The target is a bacterial glutathione S-transferase family protein.

Target sequence: MTTIQSALTLYGSPLSQPVRAVIWLLLLKKIPFELILMNPGSKGEIGTRNPNFLKKNPNGTIPFLEDNANDVAMAEAHAILVYLCRKNAWFDLYPSEPAKYTKIDWYLHAHHRGIREASLAFFAPNVRKDLVFSETFLDNAKKMFRRSLQSLEQGWLDQSRFIAGDSRSICDLAAYVEIGQLRPQFTNLFDFEPFPNVKRWLDDMAATDSHDEAHTSLTVLGDISVKAPGINTIKEANKRGYRAVMKLQSCYR

Starting nanobody, numbered sequentially along the chain: QVQLVESGGGSVQAGGSLRLSCAASGSSISNYVMAWFRQAPGKGREGVAVIGSIVAVGDAVKGRFTISQDNAKNTLYLQMNSLKPEDTAMYYCAADLDFDGWLGLLNPDNYGYWGQGTQVTVSS

Every structure and binding outcome here is computed, and none comes from a measurement.

Substituting L to Q at position 97, N to D at 110 and G to F at 112, all in the binder's CDR3, is likely a major setback for binding. In the starting design, N110 hydrogen-bonds to the backbone of target G41 and K43, while L97 and G112 only graze the target. The mutant cannot be placed reliably, so the cause is unclear, and the start is retained.

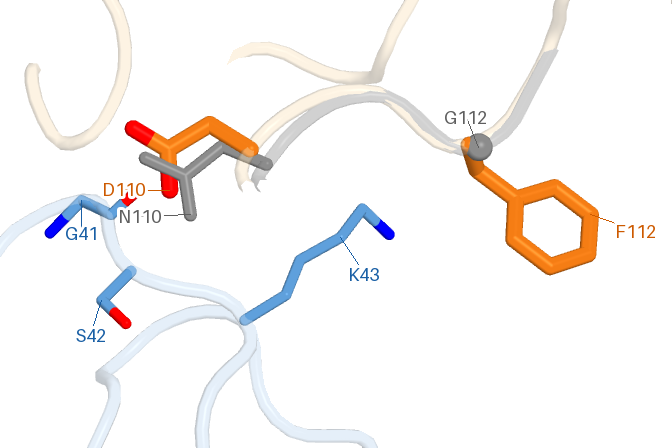
N to D at 110 and G to F at 112 beside target G41, S42 and K43, overlaid on the earlier pose, with old side chains gray, new ones orange and target residues blue. Here and below, any dashes link polar atoms that lie close in one sampled model; only those that persist from model to model count as bonds in the text.

The modeled complex suggests that A to V at position 56 (CDR2), with D to E at 109 and N to Y at 110 (CDR3), loosens binding. V56 keeps alanine's contact with target F133 but loses L131. Y110 hydrogen-bonds to target P40 and R49 instead of G41 and K43, and E109 remains peripheral. Binder L105 also loses its backbone bond to target R128. These losses may outweigh the gains, and the start stays ahead.

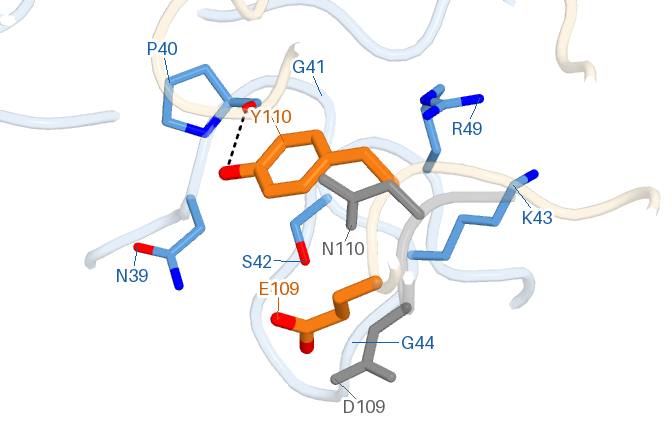
N to Y at 110 and D to E at 109 beside target N39 to G44 and R49.

Following L to M at position 103 and N to P at 110, both in CDR3, predicted binding is sharply reduced, and neither is kept. Binder L103 normally bonds to target R128 through its backbone. Proline lacks asparagine's hydrogen-bonding side chain and constrains the loop, which may matter, but no dependable complex emerges to show it.

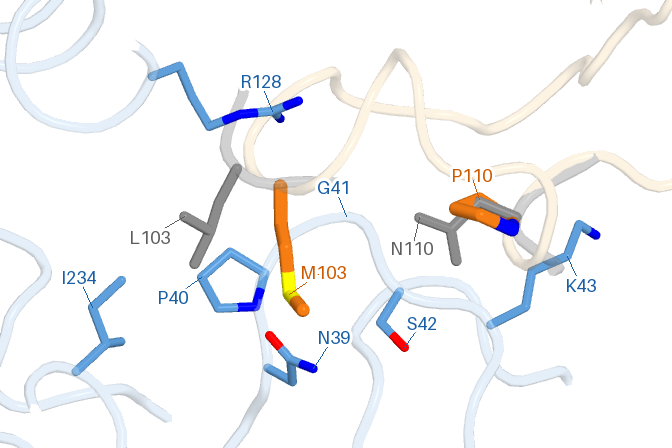
L to M at 103 and N to P at 110, overlaid on the earlier pose near target G41, K43 and R128.

Note on F to W at position 99 and G to R at 104, both in CDR3: predicted binding drops steeply, with no trustworthy placement. In the start, which is retained, F99 rests against target G41 and R49, and G104 brushes target P40 and R128. Larger side chains may crowd the loop, and a new arginine could repel R128.

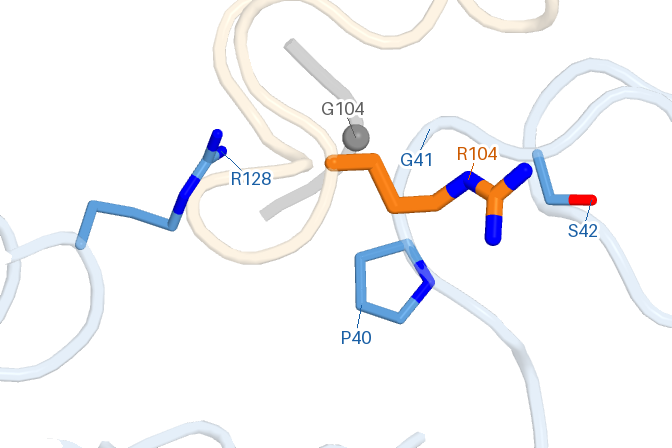
G to R at 104 near target P40, G41, S42 and R128.

Changing W to T at position 102 and L to D at 105 in CDR3 is likely a large setback. Binder W102 covers target F123, A124, V127 and R128, and binder L105 lies against target L131. Small polar or charged residues plausibly suit this largely hydrophobic surface poorly. The mutant's position is uncertain, and it is dropped.

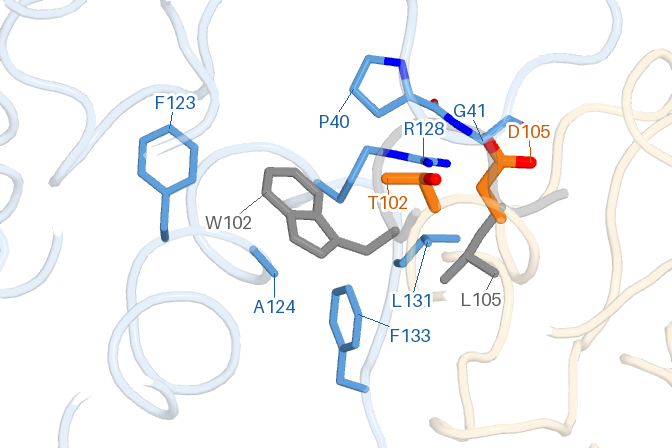
W to T at 102 and L to D at 105, overlaid on the earlier pose near target F123, A124, R128 and L131.

The model suggests that S to R at position 53 (CDR2), with D to E at 109 (CDR3), tightens binding. Both positions make only glancing contact before and after, 53 with target F137 and 109 with target K43. Binder I54 newly packs against F137, but the contacts do little else to explain the gain. This mutant becomes the best design so far, and both substitutions carry forward.

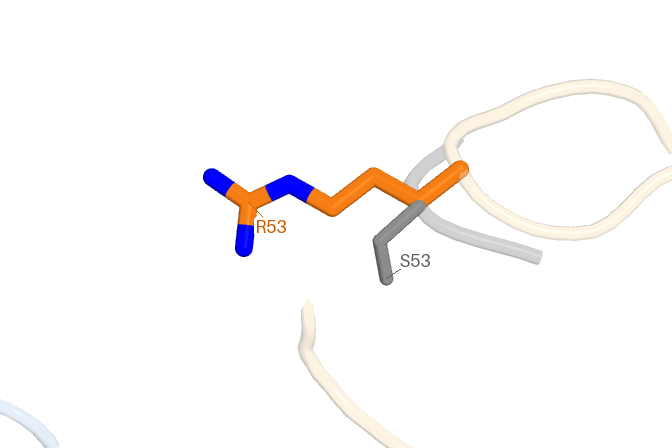
S to R at 53, with no target residue close enough to be drawn.

Following D to L at position 96, F to H at 99 and L to F at 103, all in CDR3, predicted binding is far weaker than in the best design so far. Leucine cannot reproduce the salt bridges from binder D96 to target K43 and R49, a plausible cause. However, the residues contacting target R49 (F99) and R128 (L103) change too, and no clear binding mode remains. None is adopted.

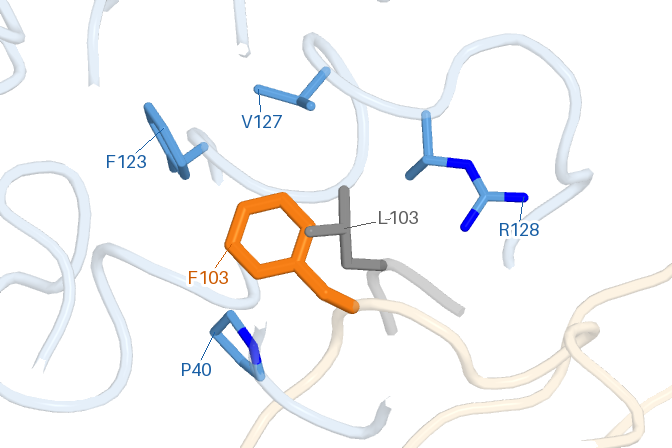
L to F at 103 near target P40, F123, V127 and R128.

Note on R to V at position 53 (CDR2), with D to Y at 96 and W to L at 102 (CDR3): expected binding falls a long way, and the mutant is discarded. Binder R53 only skims target F137, but D96 supplies the charge opposite target K43 and R49, and W102 covers the patch around target F123. Without a reliable complex, leucine's effect cannot be separated from the loss of that charge.

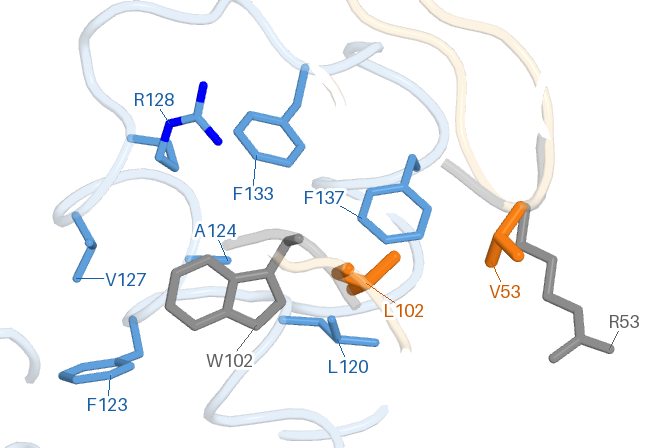
W to L at 102 and R to V at 53, overlaid on the earlier pose near target F123, A124, V127 and F137.

The CDR3 pair W to S at position 102 and L to I at 105 is likely a severe setback, and is not kept. Serine offers little to cover target F123, A124 and V127, and isoleucine's earlier branch point may fit differently against target L131. Both explanations are tentative, since the mutant finds no convincing position.

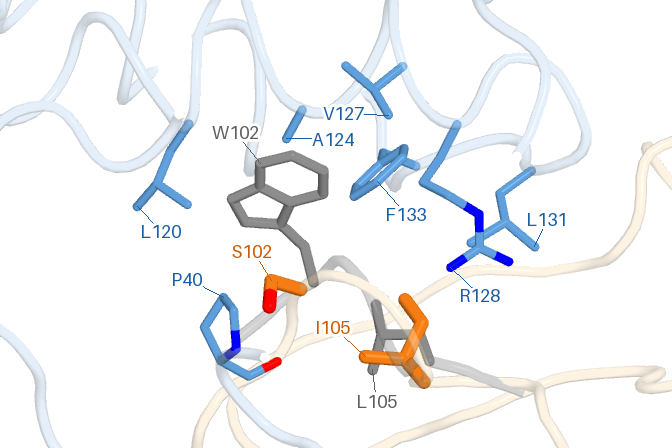
W to S at 102 and L to I at 105, overlaid on the earlier pose near target A124, V127, R128 and L131.

Modeling suggests that I to F at position 54 (CDR2), with L to P at 105 (CDR3), greatly loosens binding. Binder I54 sits against target F133 and F137, where a ring may be too bulky. Proline lacks a backbone NH, so it could disrupt the bond from binder 105 to target R128. No credible complex results, and the best design so far stands.

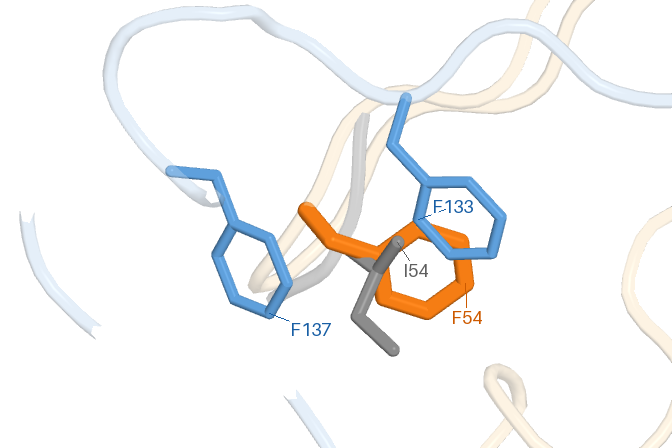
I to F at 54, overlaid on the earlier pose beside target F133 and F137.

Following G to A at position 58 (CDR2) and N to Q at 110 (CDR3), predicted binding is essentially unaltered. A58, like glycine, hardly meets target D130 and L131. Q110 trades a backbone bond to target R49 for one to G41 and packs against both. Binder R53 and D100 gain salt bridges to target E117 and R116, respectively, while binder D96 loses its bridge to K43 and F99 leaves R49. The changes may cancel, and neither substitution is adopted here.

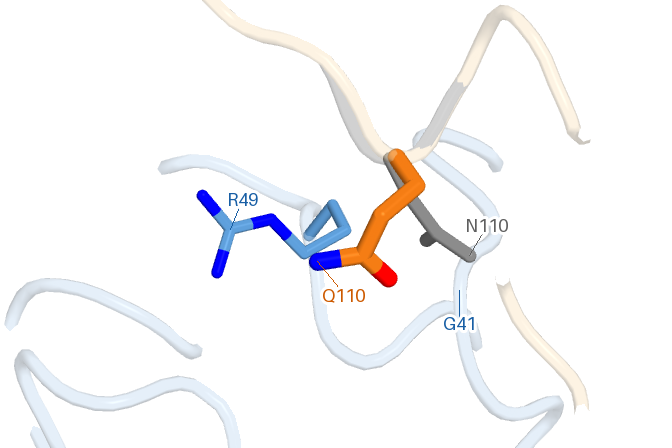
N to Q at 110 near target G41 and R49, with the old binder overlaid on the new pose.

Note on D to R at position 96 and L to F at 103 in CDR3: predicted binding goes down sharply, and both are dropped. Arginine puts a positive charge where aspartate pairs with target K43 and R49, so repulsion is plausible. Phenylalanine could also disturb the loop at target R128, but the placement is too uncertain to tell.

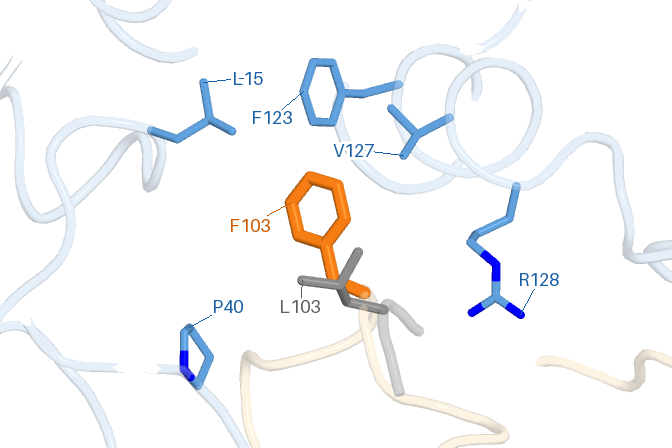
L to F at 103 among target L15, P40, F123, V127 and R128.

Substituting I to V at position 54 (CDR2) and W to S at 102 (CDR3) is likely a big setback. Both remove hydrophobic bulk, the first from against target F133 and F137 and the second from the patch around target F123. Lost packing is a reasonable inference, although no dependable complex supports it. Neither carries forward.

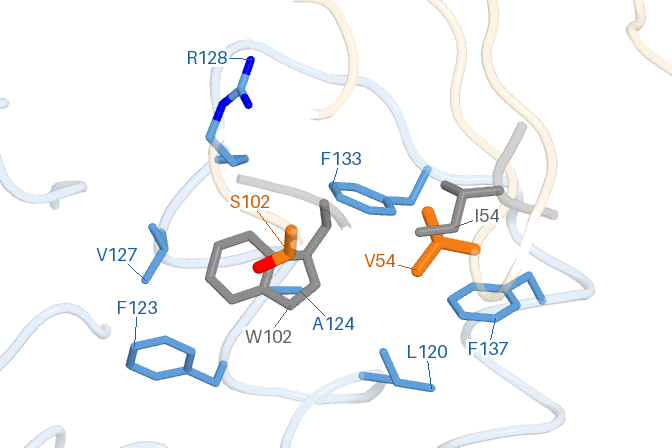
W to S at 102 and I to V at 54 near target F123, A124, F133 and F137.

The model suggests that A to S at position 56 (CDR2), with L to V at 103 (CDR3), loosens binding markedly. Serine adds a hydroxyl where alanine meets hydrophobic target L131, and valine may reshape the backbone that bonds to target R128. The mutant has no reliable placement and is set aside.

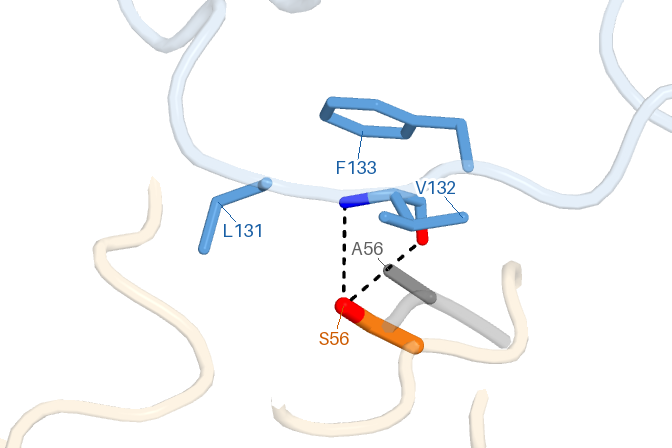
A to S at 56 beside target L131, V132 and F133.

Following V to W at position 33 (CDR1), with W to I at 102 and N to Q at 110 (CDR3), predicted binding is enhanced. W33 reaches target L120, whereas valine makes no steady contact. I102 also packs on L120 while keeping target F123, A124, V127 and the backbone bond to R128, so tryptophan is not essential there. Q110 keeps the bond to target R49 and adds a backbone bond to G41.

Elsewhere, binder L103 gains target I234, L105 gains F133, and E109 bonds to the backbone of K43. Binder I54, D96 and F99 lose their respective contacts with target F137, K43 and R49. Broader hydrophobic packing may explain the net gain, though no substitution is tested alone. All three enter the best design so far.

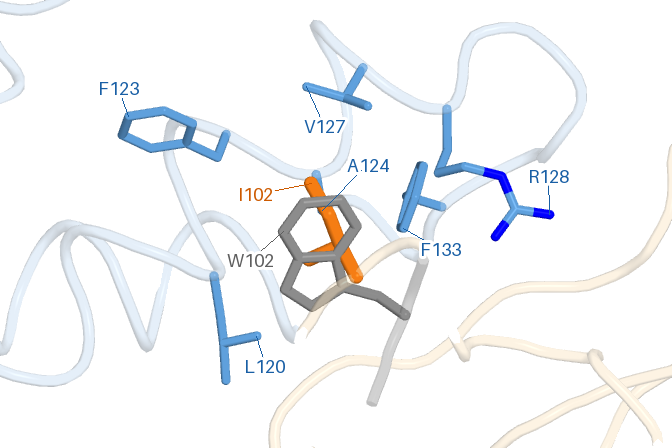
W to I at 102 among target L120, F123, A124, V127, R128 and F133.

Note on D to F at position 98 and D to G at 100 in CDR3: predicted binding goes up, and both are kept. Aspartate 98 packs against target T61, while F98 extends to N59 and adds a backbone bond to R49. G100 gives up aspartate's packing on target P40, and binder F99 now meets target L120. The ring's larger surface and glycine's flexibility may help the loop settle, but their contributions cannot be separated.

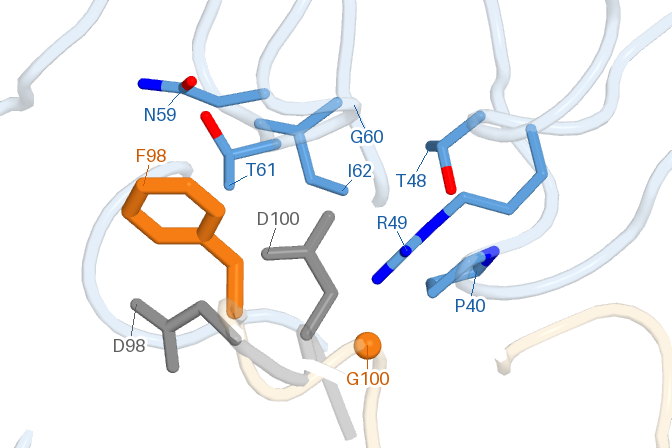
D to G at 100 and D to F at 98 near target P40, R49, N59 and T61.

This mutant is the best overall, with a confidently modeled interface and far stronger predicted binding than the start: QVQLVESGGGSVQAGGSLRLSCAASGSSISNYWMAWFRQAPGKGREGVAVIGRIVAVGDAVKGRFTISQDNAKNTLYLQMNSLKPEDTAMYYCAADLFFGGILGLLNPEQYGYWGQGTQVTVSS

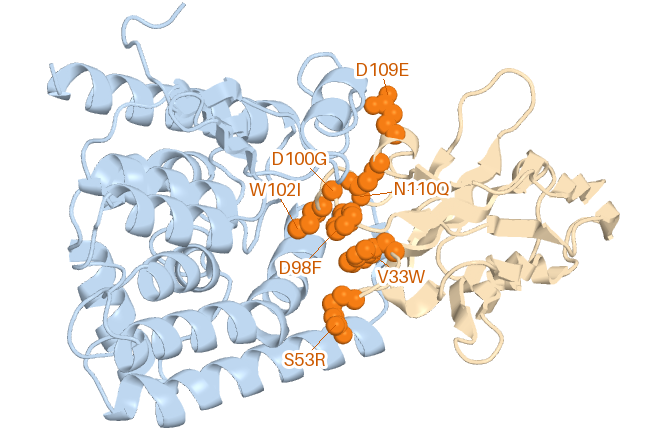
The final complex, with the target pale blue, the binder pale orange and side chains that differ from the start as orange spheres.

The predictions favor broad hydrophobic cover of the target helix from L120 to V127, supplied by binder W33, I54, F99 and I102. Binder I54, A56 and L105 also pack against target F133. Backbone hydrogen bonds pair binder V55 and V57 with target S134 and V132, and tie binder I102 and L103 to target R128.

The polar regions appear to want complementary charge, with binder D96 opposite target R49 and, in the final model, binder R53 opposite target E117. Binder E109 and Q110 hydrogen-bond to the target loop at K43 and G41, and F98 lays a ring against target N59 and T61.

The predictions argue against removing the acid at binder position 96, putting small polar residues at 102, replacing I54, L103 or L105, and introducing proline at 105 or 110. Each of these is seen only alongside other substitutions, so these cautions are provisional.